The target is a bacterial MPN domain-containing protein.

Target sequence: MKKSVLVISKEHIDFVGKHGEEAYPGEACGIILGHIEDKEDGIFFITKDLKRAKNLSDNPLRFYLDPKDFLQIQEEADKNGLEIIGIYHTHPDHPPIASQYDLESAIEGLFYLILSILGGKPANFKGWVLDQESKVRKFVESEVRVIK

Starting binder sequence: MKKKHITAVEIYSYKNGVRINVDSNDPKDLDLITRELESLGAKRDGNDFIYRGPKEKEDDMIMALLKIKMRRRSEAREPGDIVTWLFKFKEVED

Predicted complex (target, then binder):
């Protein structure tokens, strides 16, 4: 399986952090928009925009992205020539490690960015994609490449 | 010349149900959509999939369609193939 890389600006990482601060102690979630470049040396998820989404989960340690927000964002992205390339969410007071719930709810072909909010403040983040070649459903930690 | 696979999905959301119209030139997409929507309780009528029931099931159907789209996009990374999905969503007031 080719490696996957999310290319994302510091400004957009800060956008996720701010959303997570506002949602704390709950989970924030949203959609990553951009382009996917499938090259011999990797699959590059090139971030151009982020959109917040409503988290419909009743459990503060989980998220459920509103499917109607997903559709609305898809329609707007189409008009702007962008694709939905990933989903972000925050982990209040937990490491940016994909949970079993995250794994079971994950969508093939999307890049997952998880950012920790520790004590209400943004902390570290990690990237994850579903392994499409393994017989066992699992996330593979994937590079988040922060650009200026 | 690249072969284009186009799937158009229009979702009409009613107070107590949903009608999902599917127009696709890709038999694989149509087969996947049919299987998933029928397993969730929709009844097929021509190009329509009709469900009457609770709002949570509409959300399940929307998510199932989005998952199919993303999987198909991921599978179509070969040169010469383009898979395009178009969504429209409309809330319908009775």
């Amino acid at each position: 399986m080719k490696k996957s890389v999310l290319v994302i600006s510091k400004e957009h990482i800060d956008f996720v952090g701010k959303h997570g601060e506002e949602a704390y102690p709950g989970e924030a979630c949203g959609i990553i928009l951009g382009h996917i470049e499938d090259k011999e040396d990797g699959i590059f998820f090139i971030t151009k925009d982020l959109k917040r989404a409503k988290n419909l989960s009743d459990n503060p340690l989980r998220f459920y992205l509103d499917p109607k927000d997903f559709l609305q964002i898809q329609e707007e992205a189409d008009k702007n020539g962008l694709e939905i390339i990933g989903i972000y969410h925050t982990h209040p007071d937990h490491p940016p490690i994909a949970s079993q719930y995250d794994l079971e709810s994950a969508i093939e072909g999307l890049f997952y960015l998880i950012l920790s909010i520790l004590g209400g403040k943004p902390a570290n983040f990690k990237g994850w994609v579903l392994d499409q070649e393994s017989k066992v459903r699992k996330f593979v930690e994937s590079e988040v490449r922060v650009i200026k | 010349m690249k072969k284009k696979h186009i799937t158009a999905v229009e979702i009409y959301s009613y107070k107590n149900g949903v009608r999902i119209n599917v127009d696709s030139n890709d038999p694989k997409d149509l087969d996947l959509i049919t299987r998933e929507l029928e397993s969730l309780g929709a009844k097929r009528d021509g190009n329509d999939f009709i469900y009457r029931g609770p709002k949570e099931k509409e959300d399940d159907m929307i998510m199932a369609l989005l998952k199919i789209k993303m999987r198909r996009r991921s599978e179509a990374r070969e040169p010469g193939d383009i898979v395009t999905w178009l969504f429209k969503f409309k809330e319908v007031e009775d």

Every effect described here rests on a model's assessment of a predicted interface, so structures and outcomes alike are computed, not measured.

## Mutant 1: positions 62 and 89

With Ile62Ala and Phe89Leu, the binder ranks worse than the starting design, which remains the parent sequence. Ile62, on the binder's second helix, rests against target Pro67 and Leu71, while alanine reaches only Leu71. On the fifth strand, leucine gives up Phe89's packing against target Lys68 and Leu71 and its backbone hydrogen bond to Glu75. Both smaller side chains probably leave this patch poorly covered.

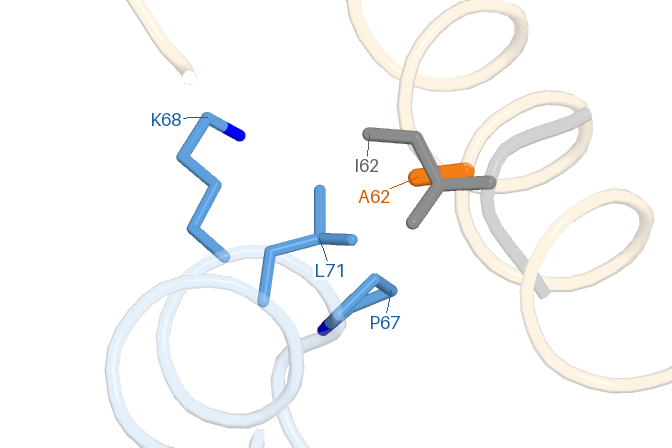
Ile62Ala near target Pro67, Lys68 and Leu71, with the old side chain gray, the new one orange and target residues blue. Each close-up shows one of several predicted models, with close polar atoms joined by dashes; the text counts only contacts that most of the models share.

## Mutant 2: positions 58, 67 and 88

Glu58Thr, Lys67Pro and Lys88Met together rank far worse. In the parent sequence, Glu58 forms a salt bridge with target Lys68, Lys67 lies against target Ile107, and Lys88 grazes target Glu75. The mutant cannot be placed reliably on the target. Proline may disrupt the second helix, though its effect is not isolated.

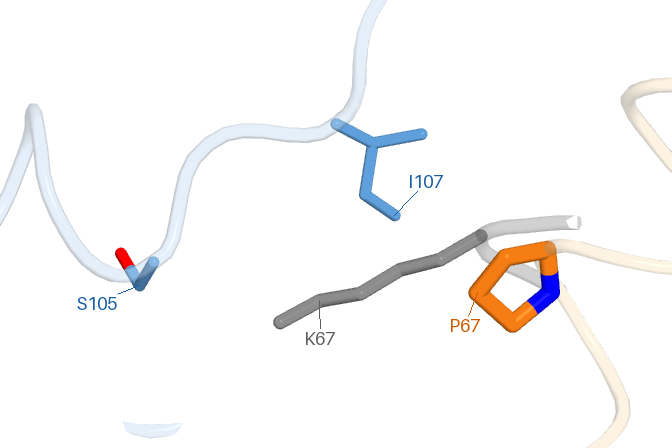
Lys67Pro beside target Ser105 and Ile107.

## Mutant 3: positions 35, 71 and 83

Arg35Lys, Arg71Leu and Val83Phe leave the ranking about where it was and are not kept. Leucine leans on target Glu108 as Arg71 did, suggesting that this contact needs no positive charge. Binder positions 35 and 83 have no lasting target contact before or after.

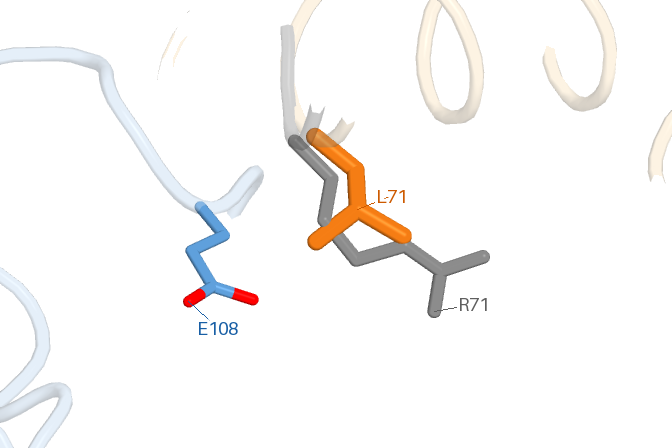
Arg71Leu next to target Glu108.

## Mutant 4: position 55

Lys55Thr ranks about level with the parent sequence, which stays. Neither side chain at this second-helix position engages the target steadily. Binder Arg71 loses touch with target Glu108 at no apparent cost.

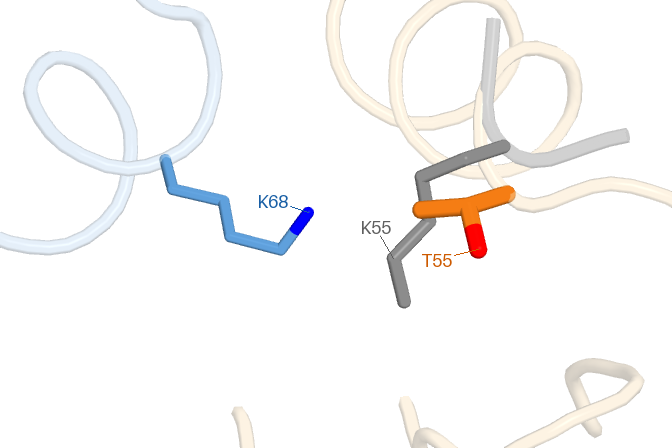
Lys55Thr shown with target Lys68.

## Mutant 5: positions 59 and 70

Pairing Asp59Asn with Met70Ile makes little difference, and neither is retained. Asparagine still meets target Pro67 but sheds both a salt bridge to Lys68 and a repulsion from Asp66, changes that may cancel. Isoleucine keeps Met70's contacts with target Phe70, Ile107 and Leu110, though it misses Ile84 in the same hydrophobic cluster.

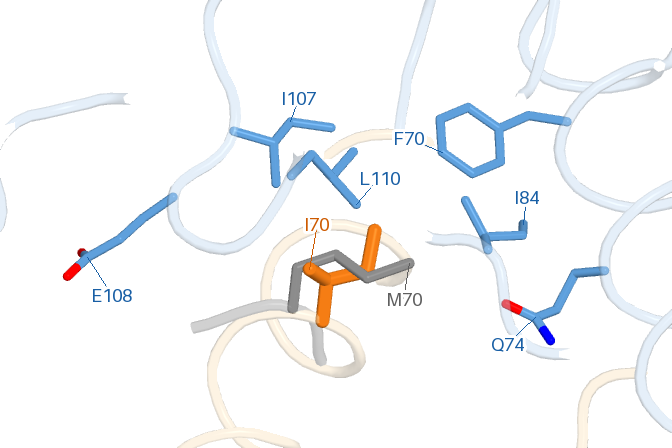
Met70Ile among target Phe70, Ile84, Ile107 and Leu110.

## Mutant 6: positions 66, 87 and 88

The combination of Leu66Gln, Phe87Thr and Lys88Arg ranks worse. In the parent sequence, Leu66 covers target Phe70 and Leu71, and Phe87 joins it on Leu71. Making both polar plausibly weakens the predicted hydrophobic packing, but the mutant's placement is too uncertain to show new contacts.

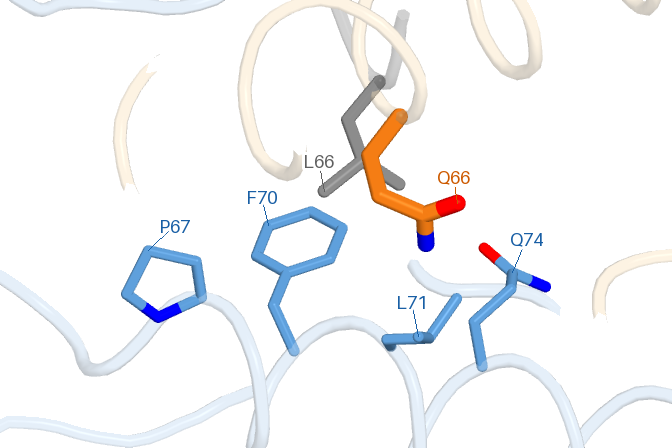
Leu66Gln with target Pro67, Phe70, Leu71 and Gln74.

## Mutant 7: positions 78 and 86

Glu78Lys with Leu86Lys ranks better and becomes the parent sequence. Position 78, on the second helix, has no steady target contact either way, while the new Lys86 on the fifth strand only brushes target Asp78. These contacts explain little, although added positive charge might suit the site's acidic residues.

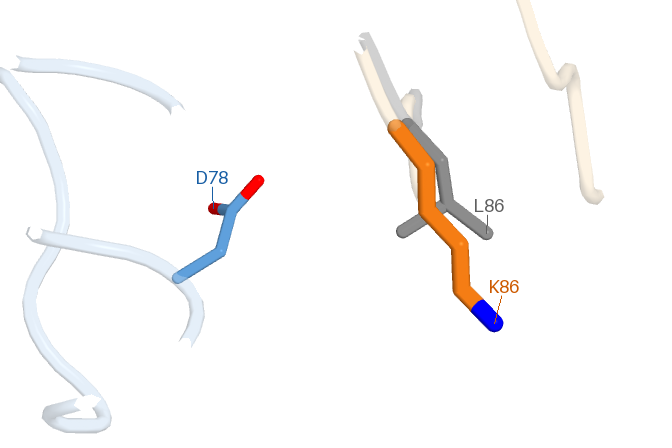
Leu86Lys near target Asp78.

## Mutant 8: position 77

Arg77Lys ranks about the same, so arginine stays. In the parent sequence, Arg77 lies against target Ile36, Asp38 and Ile43 and forms a salt bridge with Asp38. Lysine holds none of these contacts, which suggests they contribute little.

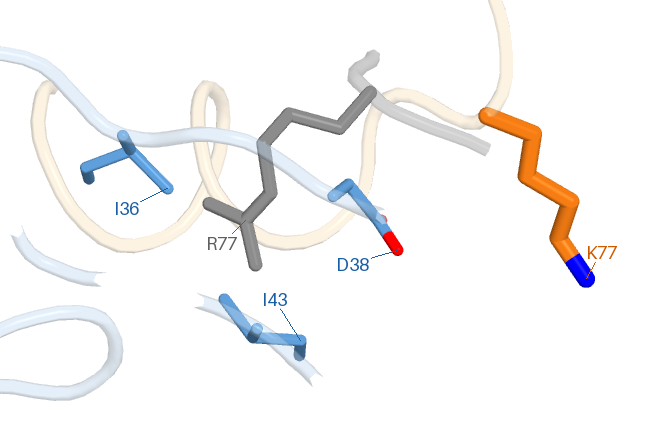
Arg77Lys alongside target Ile36, Asp38 and Ile43.

## Mutant 9: position 69

On its own, Lys69His ranks better and is carried forward. This second-helix position trades a hydrogen bond to target Gln74 for a glancing touch. Elsewhere, binder Arg71 regains target Glu108, but other contacts disappear, including that of binder Leu66 with target Leu71. The contacts offer no clear reason for the gain.

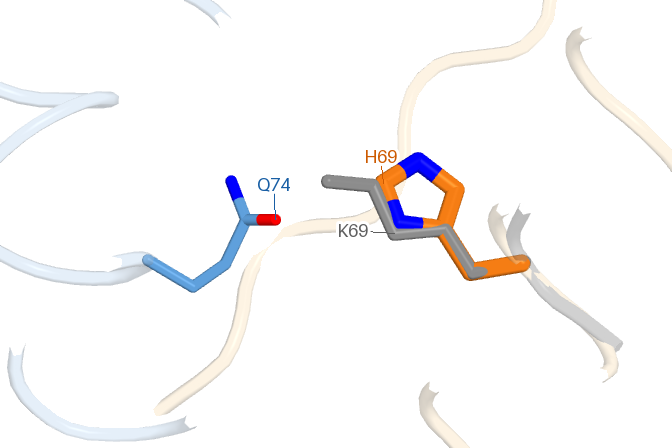
Lys69His beside target Gln74.

## Mutant 10: positions 58 and 73

A mutant carrying Glu58Ala and Arg73Phe ranks worse. Alanine drops the salt bridge to target Lys68. Phenylalanine rests on target Glu83 but cannot reproduce Arg73's salt bridge to it or the hydrogen bond to the backbone of target Ile84. Losing either polar anchor on the helix could account for the result.

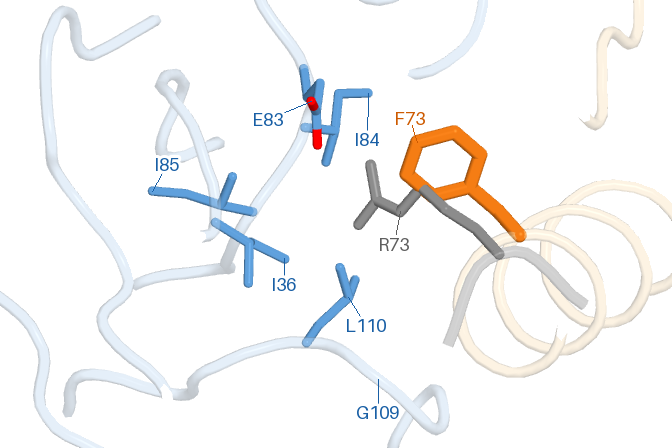
Arg73Phe with target Glu83, Ile84, Gly109 and their neighbors.

## Mutant 11: positions 71 and 86

The ranking holds roughly steady with Arg71Lys and Lys86Leu, and the parent sequence is unchanged. Lysine preserves Arg71's packing and salt bridge with target Glu108, while leucine loses the faint contact with target Asp78. Since restoring Leu86 seems harmless, Glu78Lys may be the more useful half of mutant 7.

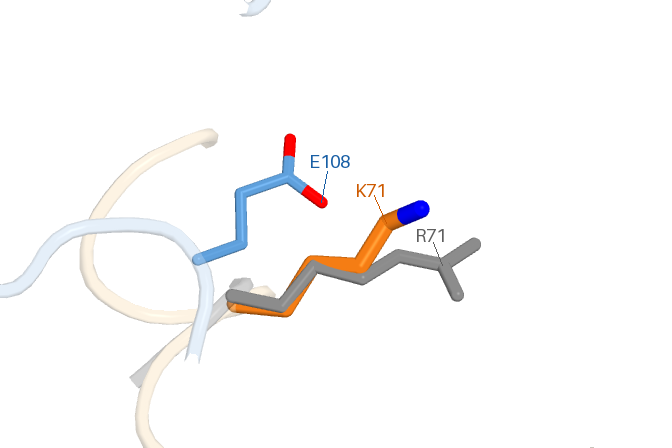
Arg71Lys next to target Glu108.

## Mutant 12: positions 62 and 88

Ile62Trp plus Lys88Asn ranks far worse. No dependable arrangement of the complex emerges. Ile62 sits against target Pro67 and Leu71, whereas Lys88 hardly reaches target Glu75, so crowding by the bulky tryptophan is the likelier cause. Taken with mutant 1, this hints that position 62 prefers a medium-sized side chain.

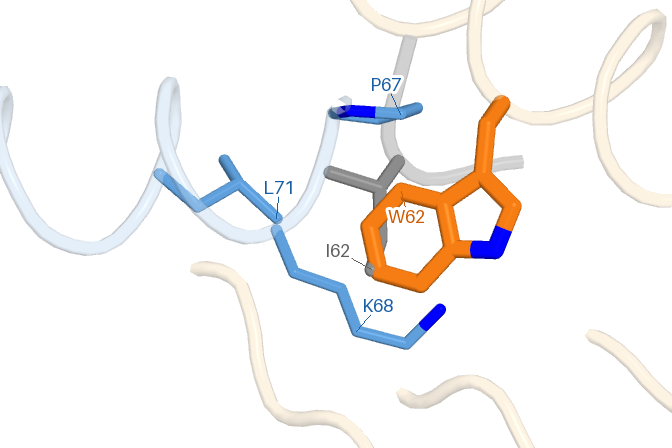
Ile62Trp near target Pro67, Lys68 and Leu71.

## Mutant 13: positions 11, 87 and 89

Introducing Ile11Met, Phe87Ile and Phe89Gln makes the design rank worse. All three original strand residues touch target Leu71. Met11 loses that contact, and Ile87 keeps it but lets go of target Gln74. Gln89 only skims target Lys68 and Leu71, and its backbone no longer bonds to Glu75. Thinner cover over target Leu71 is a plausible explanation.

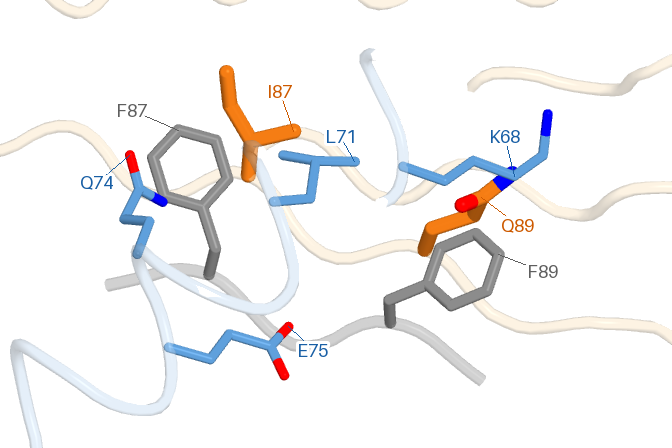
Phe87Ile and Phe89Gln with target Lys68, Leu71, Gln74 and Glu75.

## Mutant 14: positions 77 and 87

Arg77Ala and Phe87Gly rank worse than the parent sequence. Alanine loses contact with target Ile36, and glycine replaces the ring's packing on target Leu71 and Gln74 with marginal contacts to Leu71 and Glu75. Because Arg77's contacts seem dispensable in mutant 8, suspicion falls on the glycine, which may also loosen the strand.

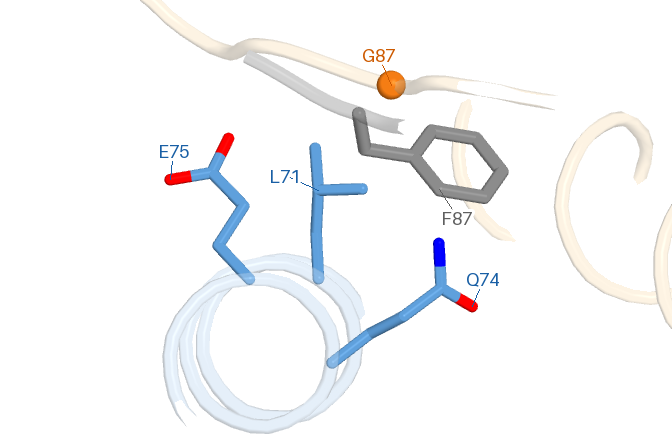
Phe87Gly beside target Leu71, Gln74 and Glu75.

## Mutant 15: position 70

The single mutation Met70Phe ranks better and joins the parent sequence. The new ring meets the same target residues as methionine: Phe70, Ile84, Ile107 and Leu110. A larger, more rigid side chain probably fills this hydrophobic cluster more snugly. Binder Met63 also gains contact with target Phe70, and binder Arg77 recovers its salt bridge to target Asp38.

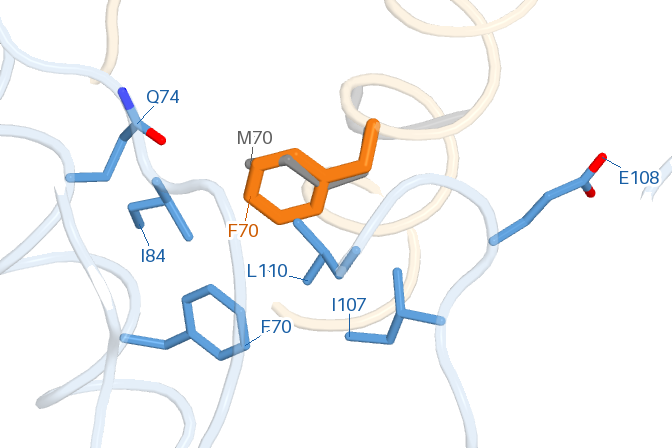
Binder Met70Phe among target Phe70, Ile84, Ile107 and Leu110.

## Mutant 16: positions 79, 83 and 85

Together, Pro79Lys, Val83Ser and Trp85Phe rank better, and all are kept. Before and after, positions 79 and 83 lack steady target contacts and position 85 just grazes target Asp78, so the benefit looks indirect. Binder Leu66 now reaches target Gln74, and binder Lys78 hydrogen-bonds to target Gln132. Removing proline may let the helix adjust, but no mutation can be credited alone.

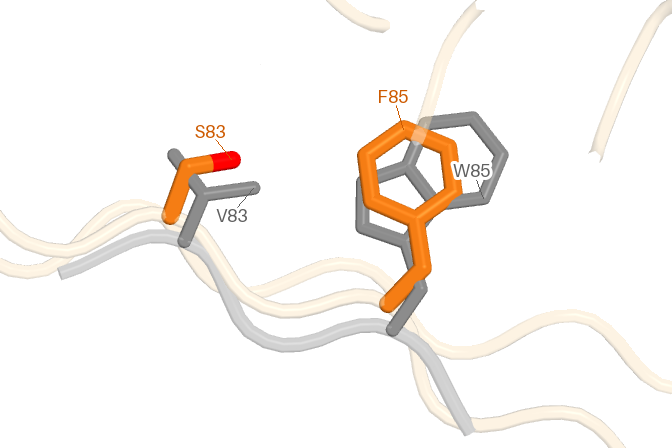
Trp85Phe and Val83Ser, with no target residue close enough to draw.

## The resulting design

Mutant 16 is the best design overall and ranks far better than the start. It carries Lys69His, Met70Phe, Glu78Lys, Pro79Lys, Val83Ser, Trp85Phe and Leu86Lys.

Final binder sequence: MKKKHITAVEIYSYKNGVRINVDSNDPKDLDLITRELESLGAKRDGNDFIYRGPKEKEDDMIMALLKIHFRRRSEARKKGDISTFKFKFKEVED

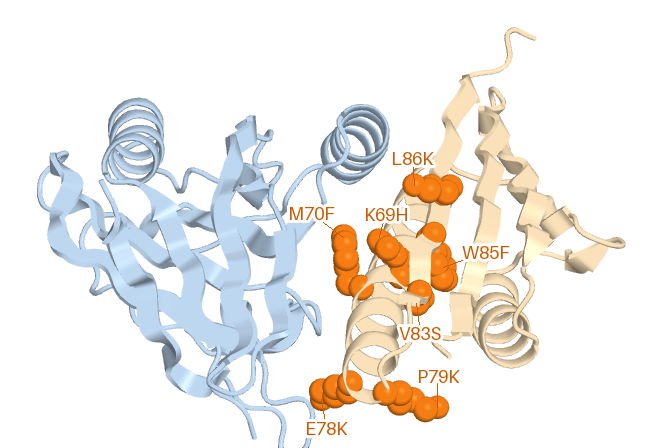
The final complex, with the target pale blue, the binder pale orange and side chains that differ from the start as orange spheres.

The predictions favor a hydrophobic interface built on the binder's second helix and fifth strand. The clearest preference is phenylalanine at binder position 70, against target Phe70, Ile84, Ile107 and Leu110. Combined mutations also point to medium-sized hydrophobic residues at binder positions 62 and 66 and aromatic rings at 87 and 89, covering the target helix from Pro67 to Gln74.

Around that core, the favored designs keep binder Glu58 paired with target Lys68 and binder Arg73 with target Glu83. Histidine is preferred over lysine at binder position 69, lysine may help at 78, and positions 55, 71 and 77 tolerate some change. The changes to avoid, judging from mutants that alter several positions at once, are proline amid the contact helix, a tiny or very bulky residue at 62, loss of the charged anchors at 58 and 73, and smaller or polar replacements at 66, 87 and 89.